# Designing a minibinder against an iron-sulfur cluster biosynthesis protein

The starting design is a 79-residue minibinder with helices and three strands, and it has no reliably predicted position on its target. That target is an iron-sulfur cluster biosynthesis family protein from Paenibacillaceae, possibly a single domain of it.

Target: MNIQWSEQAIQEVQAKFGEDTKDLKLVFDSEGCGCSVDGVATIWAISAPLSDDLHAESNHFEIWYEKRHEVFFDDHMRITYQPEHRAFKLASDGQIYSNRFKIVDKRTNIQAL

Starting binder: DEWKEIDVEKFLKILERNKIRFPSGAESFIAKLKDAKDEGEPVKVKAKVKDDGTVYVIVYDSDGKMYAFIIENAKELLQ

Folding the sequences together gives this model.
């Protein structure tokens, strides 16, 4: 799995989450669709990957994903930023996975456990 | 173990029958999918069934946005 970020998309992540932002995770967000199984493709900013997370190739950030989700994605995808919508787009040559999404910051985890 | 296209009406029935697994969001998604079908918009549903009975479903809406479902113990849904 390979994910290419546009220059503007990289700058927007750094501006919003910090220039030291490193780990991002490609997920299906069930809250966005209300599904009990999986949902809509999006990106989370994370503190660290889980032990079972797989690593995608990318031109910038460390991108993680779950093996069970791999079946849904093409081998080569792009992330661009759309200033007119203040949102990101995730797509491959053959399809759009999300035309407008916002990256969610999950790094503010205060879990004592 | 390969993606098979599923009739949109069949998939809508599966969602209706199983909507207790998909609380409030499933009703909104079902309505969206019905509207797209009635308007003749290009909606595509593909499914893959694993040996353990897990069903993977991809729905592409008219904008090409992908919605993914993983449904455990559900191979009978595609029979």
């Amino acid at each position: 799995m390979n994910i290419q970020w546009s220059e503007q998309a990289i700058q927007e992540v750094q501006a919003k989450f910090g220039e030291d932002t490193k780990d991002l995770k490609l997920v299906f967000d069930s809250e966005g669709c209300g599904c009990s199984v999986d949902g809509v493709a999006t990106i989370w900013a994370i503190s660290a990957p889980l032990s079972d997370d797989l690593h995608a190739e990318s031109n910038h950030f460390e991108i993680w994903y779950e093996k069970r989700h791999e079946v849904f994605f093409d081998d080569h995808m792009r992330i661009t930023y759309q200033p007119e919508h203040r949102a990101f787009k995730l797509a491959s040559d053959g399809q759009i996975y999300s035309n407008r999404f916002k990256i969610v910051d999950k790094r503010t985890n205060i879990q004592a456990l | 173990d390969e993606w098979k296209e599923i009739d949109v009406e069949k998939f809508l029935k599966i969602l209706e029958r199983n909507k207790i697994r998909f609380p409030s969001g499933a009703e909104s998604f079902i309505a969206k999918l019905k509207d797209a079908k009635d308007e003749g918009e290009p909606v595509k549903v593909k499914a893959k069934v694993k040996d353990d009975g897990t069903v993977y479903v991809i729905v592409y809406d008219s904008d090409g946005k992908m919605y993914a479902f993983i449904i455990e113990n559900a191979k009978e849904l595609l029979q």

All structures and binding effects here are computed, so experiments might show something different. Each variant is compared with the parent, the best design so far. Residues belong to the binder unless marked as the target's.

## Variant 1

Problem: Is W3Y/F69Y/I70N a gain or a loss for binding?

Solution: A predicted loss. The mutations alter a loop aromatic and make strand 3 more polar. Neither design docks convincingly, so contacts cannot explain the decline.

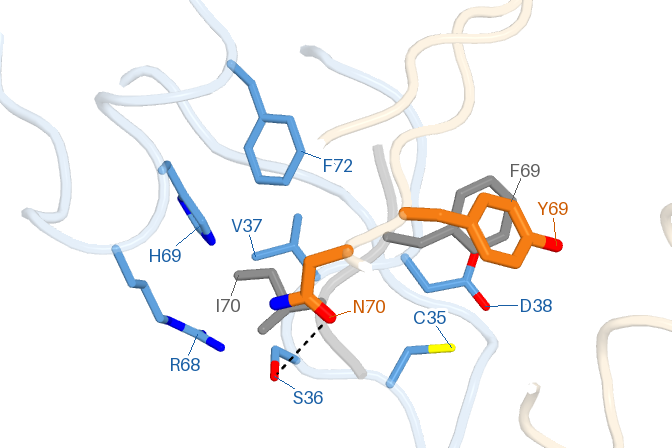
I70N and F69Y near target V37, D38 and F72, with old side chains gray, new ones orange and target residues blue. Only one of the repeated predictions is pictured each time, with dashes for its possible hydrogen bonds; the discussion ignores those that don't recur across predictions.

## Variant 2

Problem: Evaluate G25S/Y56I/A68M: better binder, worse binder, or equivalent?

Solution: Worse, as modelled. Side chains grow in helix 2 and strand 3, while strand 2 loses a ring. Placement remains uncertain, leaving the cause open.

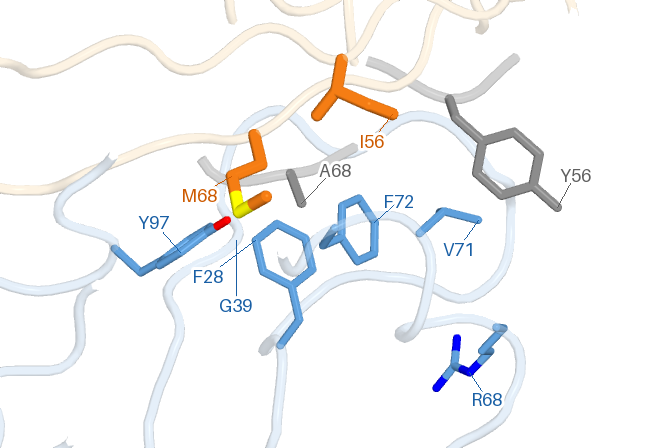
A68M and Y56I near target F28, V71 and F72.

## Variant 3

Problem: If we introduce F29M/Y60N/Y67H, should we expect improvement?

Solution: Yes, improvement is expected, and this becomes the parent. A credible pose appears: N60 in strand 2 hydrogen-bonds to target Q95, and H67 in strand 3 packs against target V40. M29 in helix 2 makes no lasting contact. Smaller side chains may let the strands approach the target, though no single mutation can be credited.

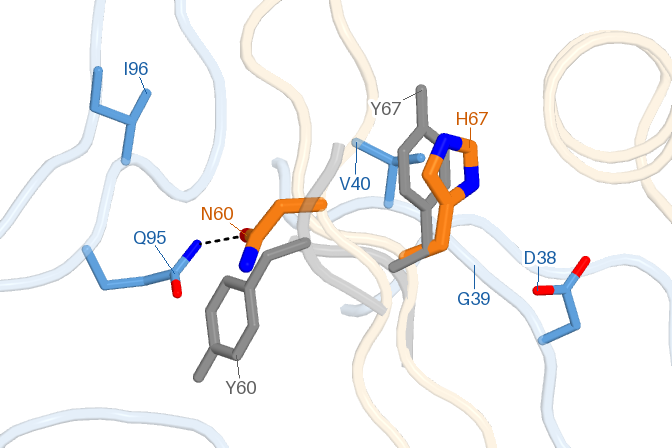
Y67H and Y60N near target V40 and Q95.

## Variant 4

Problem: Is this binder improved by F22W/P23Q/K48P?

Solution: It appears not; predicted binding worsens. Loop positions 22 and 23 stay off the interface. In strand 1, K48 rests against target V71, a contact proline loses. K46 takes over there and N60 gains a hydrogen bond to target I96's backbone, but K65 loses its bond to target R100's backbone.

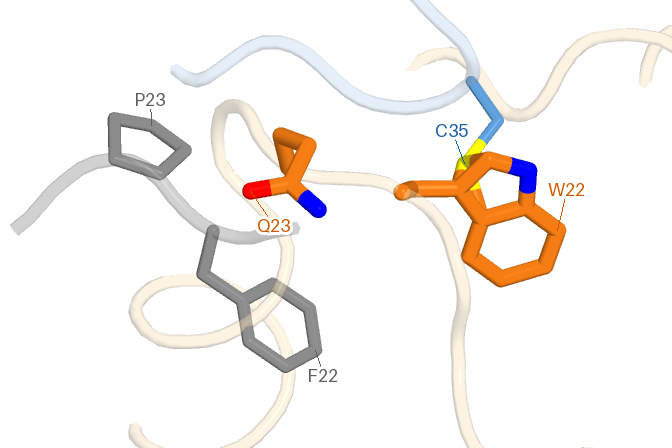
P23Q and F22W near target C35, with the old binder overlaid on the new pose.

## Variant 5

Problem: Would you call S24E/K46T a gain or a loss?

Solution: A large predicted loss, with no dependable pose. Neither S24 in a loop nor K46 in strand 1 steadily touches the target in the parent, so contacts offer no explanation.

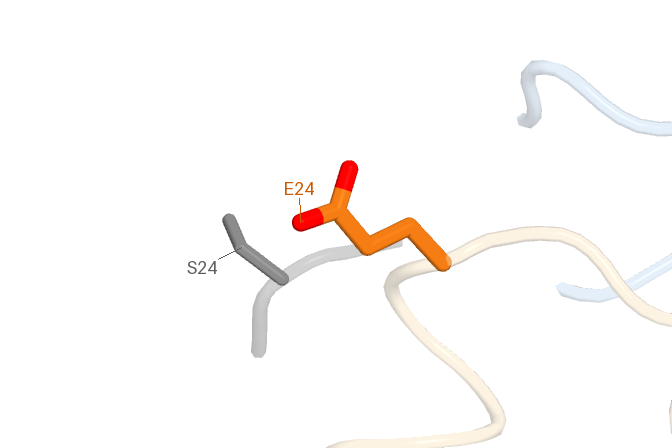
S24E overlaid on the parent's pose, with no target residue close enough to draw.

## Variant 6

Problem: Evaluate K65A/A68R/F69M: better, worse, or equivalent?

Solution: Far worse in the prediction, and docking becomes uncertain. All three lie in strand 3. In the parent, K65 touches target V40 and hydrogen-bonds to target S98 and R100, while F69 lies against target D38. A68 pairs its backbone with target G39 and nestles against target F28 and F72, a greasy spot that probably suits a long, charged arginine poorly.

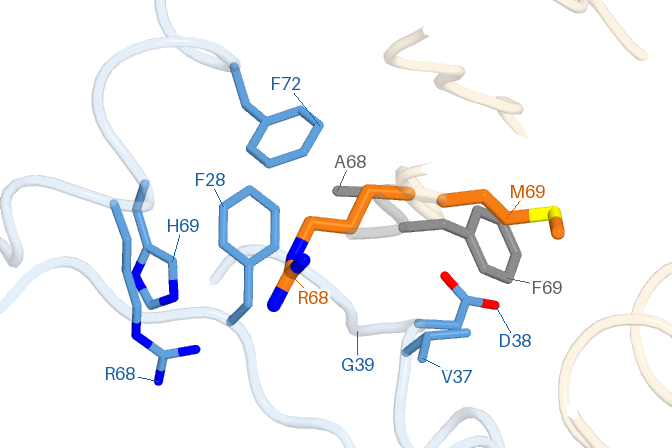
A68R and F69M near target F28, D38 and F72.

## Variant 7

Problem: With R21D/A68P/I70S, should we expect a better binder?

Solution: No, expect a steep decline and no settled pose. R21 in helix 1 has no steady contact. Proline at 68 lacks the amide hydrogen used in strand pairing. I70 pairs its backbone with target V37 and packs against target V37 and F72, which a small, polar serine would probably cover poorly.

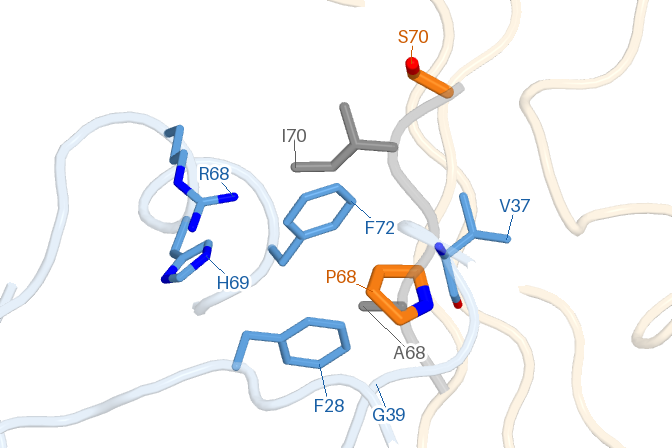
A68P and I70S near target V37, G39 and F72.

## Variant 8

Problem: Is the binder improved by F22L/Y56I/I70Q?

Solution: It appears not; modelled binding falls sharply and the pose becomes unreliable. F22 is off the interface, but Y56 in strand 2 covers target V71 and F72. Removing its ring while making position 70 polar plausibly weakens both contacts with target F72.

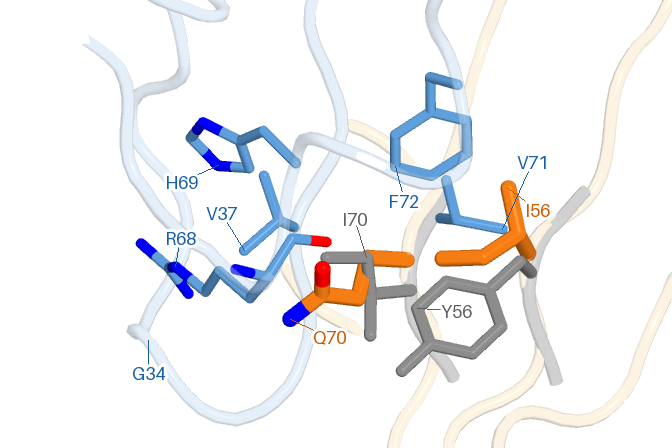
I70Q and Y56I overlaid on the parent's pose near target V37, V71 and F72.

## Variant 9

Problem: In your view, is Y56Q/V57Q a gain or a loss?

Solution: A large computed loss, without a trustworthy pose. Y56 covers target V71 and F72, while its neighbor V57 only grazes target F72. Two flexible, polar glutamines may suit this hydrophobic patch poorly or destabilize strand 2.

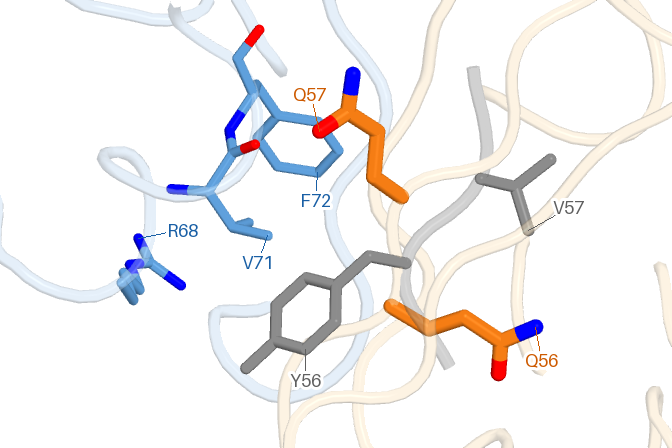
Y56Q and V57Q overlaid on the parent's pose near target V71 and F72.

## Variant 10

Problem: Evaluate S28R/K44R/I58R: better, worse, or equivalent?

Solution: Better, as predicted, and this is the new parent. In helix 2, S28 makes no steady contact, whereas R28 forms a salt bridge with target D38. Position 44 in strand 1 stays off the interface. In strand 2, I58 packs against target F72, but R58 only brushes target F72 and Q95. M66 also trades target Q95 for target F72. The charge pair is a plausible, though not isolated, source of the gain.

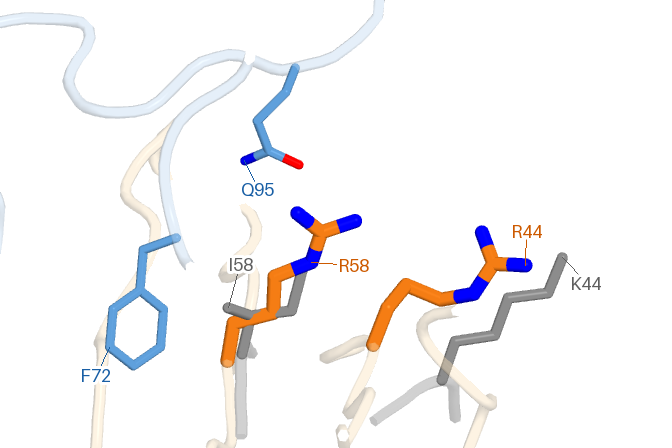
I58R and K44R near target F72 and Q95.

## Variant 11

Problem: If we introduce K50M/Y56H/V57H, should binding improve?

Solution: No, a large decline is expected, with placement in doubt. K50 in strand 1 and V57 contact the target only lightly. Y56 packs more fully, and histidine's smaller, more polar ring may cover target V71 and F72 less well.

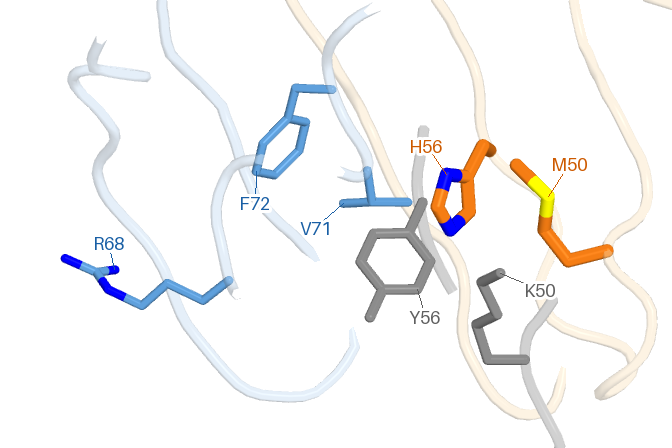
Y56H and K50M near target V71 and F72.

## Variant 12

Problem: Is the binder improved by Y56F/M66I/I70M?

Solution: It appears not; predicted binding is much worse, with no reliable pose. All three original residues touch target F72. M66 in strand 3 also packs against target F28 and Y97 and pairs backbones with the latter. The replacements are all hydrophobic, suggesting that shape, or the tyrosine hydroxyl, matters too.

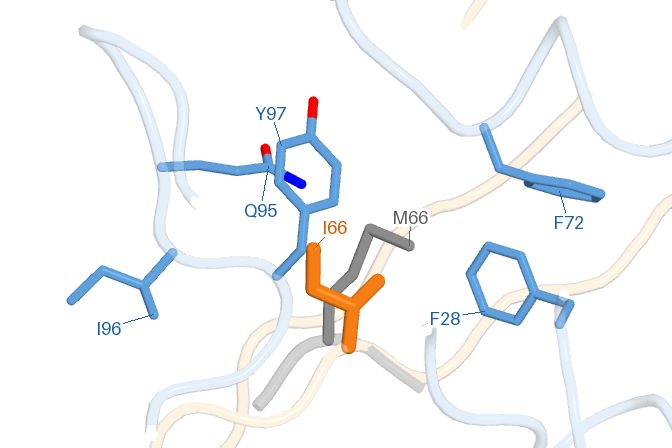
M66I near target F28, F72 and Y97.

## Variant 13

Problem: Is G25R/A68P a gain or a loss?

Solution: A large predicted loss. Unlike the glycine, R25 skims target S30 and V40. P68 still packs against target F28 and F72 and adds target V40, but the backbone bond to target G39 disappears. So do R28's salt bridge and the packing of H67 and F69, suggesting that strand 3 no longer seats properly.

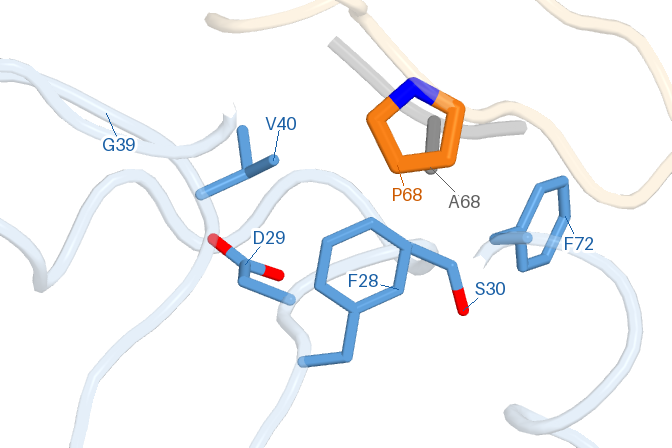
A68P near target F28, G39, V40 and F72.

## Variant 14

Problem: Evaluate A68F/I70E: better, worse, or equivalent?

Solution: Far worse, as modelled, and the binder shifts. F68 pairs with target V37 instead of target G39, packing against target V37, V71 and F72. E70 leaves target F72 to pair with target C35. W3, R28 and R44 gain hydrogen bonds, but W3 and Y56 lose target F72, and K48 loses target V71. Added bulk and charge may push the strand out of register.

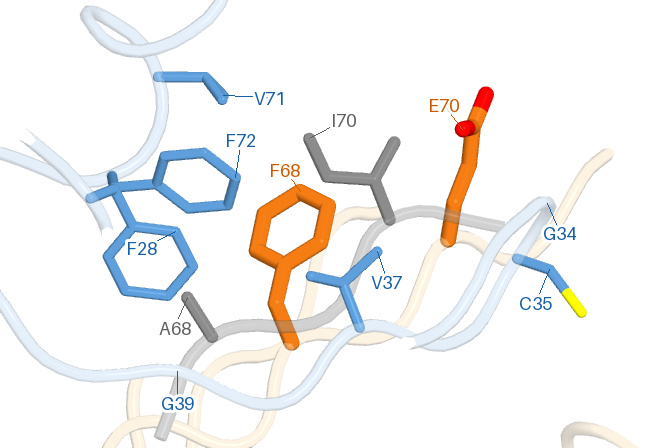
A68F and I70E near target C35, V37 and F72.

## Variant 15

Problem: Should we expect K48M/G64L/M66S to improve binding?

Solution: No, expect a severe decline and an unresolved pose. K48 touches target V71, and G64 in strand 3 pairs backbones with target N99. Leucine may restrict that backbone geometry, while serine is probably too short to replace M66 against three target aromatics.

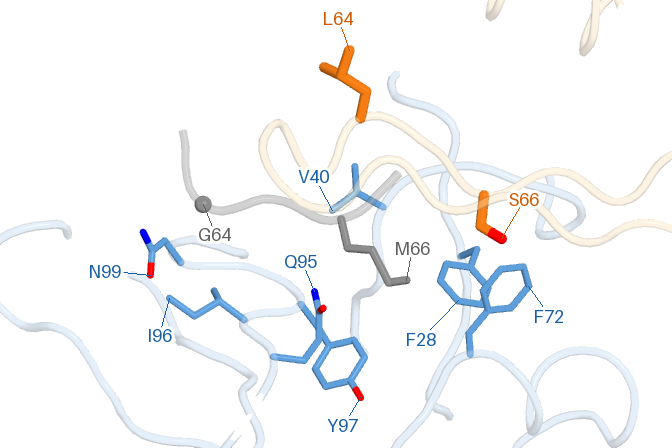
M66S and G64L overlaid on the parent's pose near target F28, F72, Y97 and N99.

## Variant 16

Problem: Is the binder improved by D7S/K65N?

Solution: It appears so; predicted binding improves and both mutations are kept. Loop position 7 stays off the interface. Like K65, N65 packs against target V40, but its short amide side chain suits a nearby partner, and it gains a hydrogen bond to target N99's backbone. D63's backbone also bonds to target N99, so this end of the strand may be better secured.

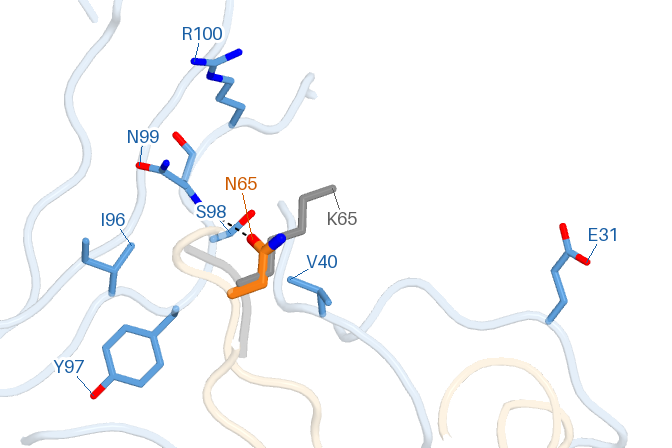
K65N near target V40 and N99.

## What this target wants

Variant 16 is the best design, with a confidently modelled interface and far better predicted binding than the start. It carries D7S, S28R, F29M, K44R, I58R, Y60N, K65N and Y67H.

Final binder: DEWKEISVEKFLKILERNKIRFPSGAERMIAKLKDAKDEGEPVRVKAKVKDDGTVYVRVNDSDGNMHAFIIENAKELLQ

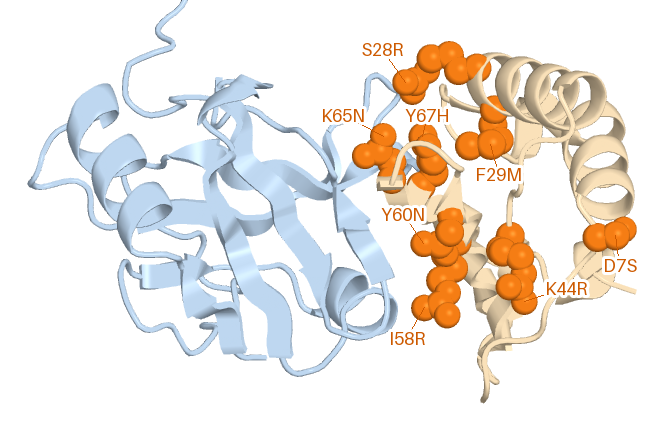
The final complex, with the target pale blue, the binder pale orange and side chains that differ from the start as orange spheres.

The predictions favor a strand 3 whose backbone pairs with the target: G64 with target N99, M66 with target Y97, A68 with target G39 and I70 with target V37.

They also favor well-fitted hydrophobic cover around target F72. This means a long, flexible methionine at 66, a small alanine at 68, a branched isoleucine at 70, and aromatic W3 and Y56, which also reach target V71. K48 and R58 add packing, while H67 and F69 rest against target V40 and D38, respectively.

Polar partners complete the favored interface: positively charged R28 for target D38, and asparagines at 60 and 65 for target Q95 and N99. G25's backbone also bonds to target D38.

The predictions discourage proline or bulk at 68, polar residues at 70, and replacing Y56 or M66. These mutations all come in combinations, so their individual costs remain inferences.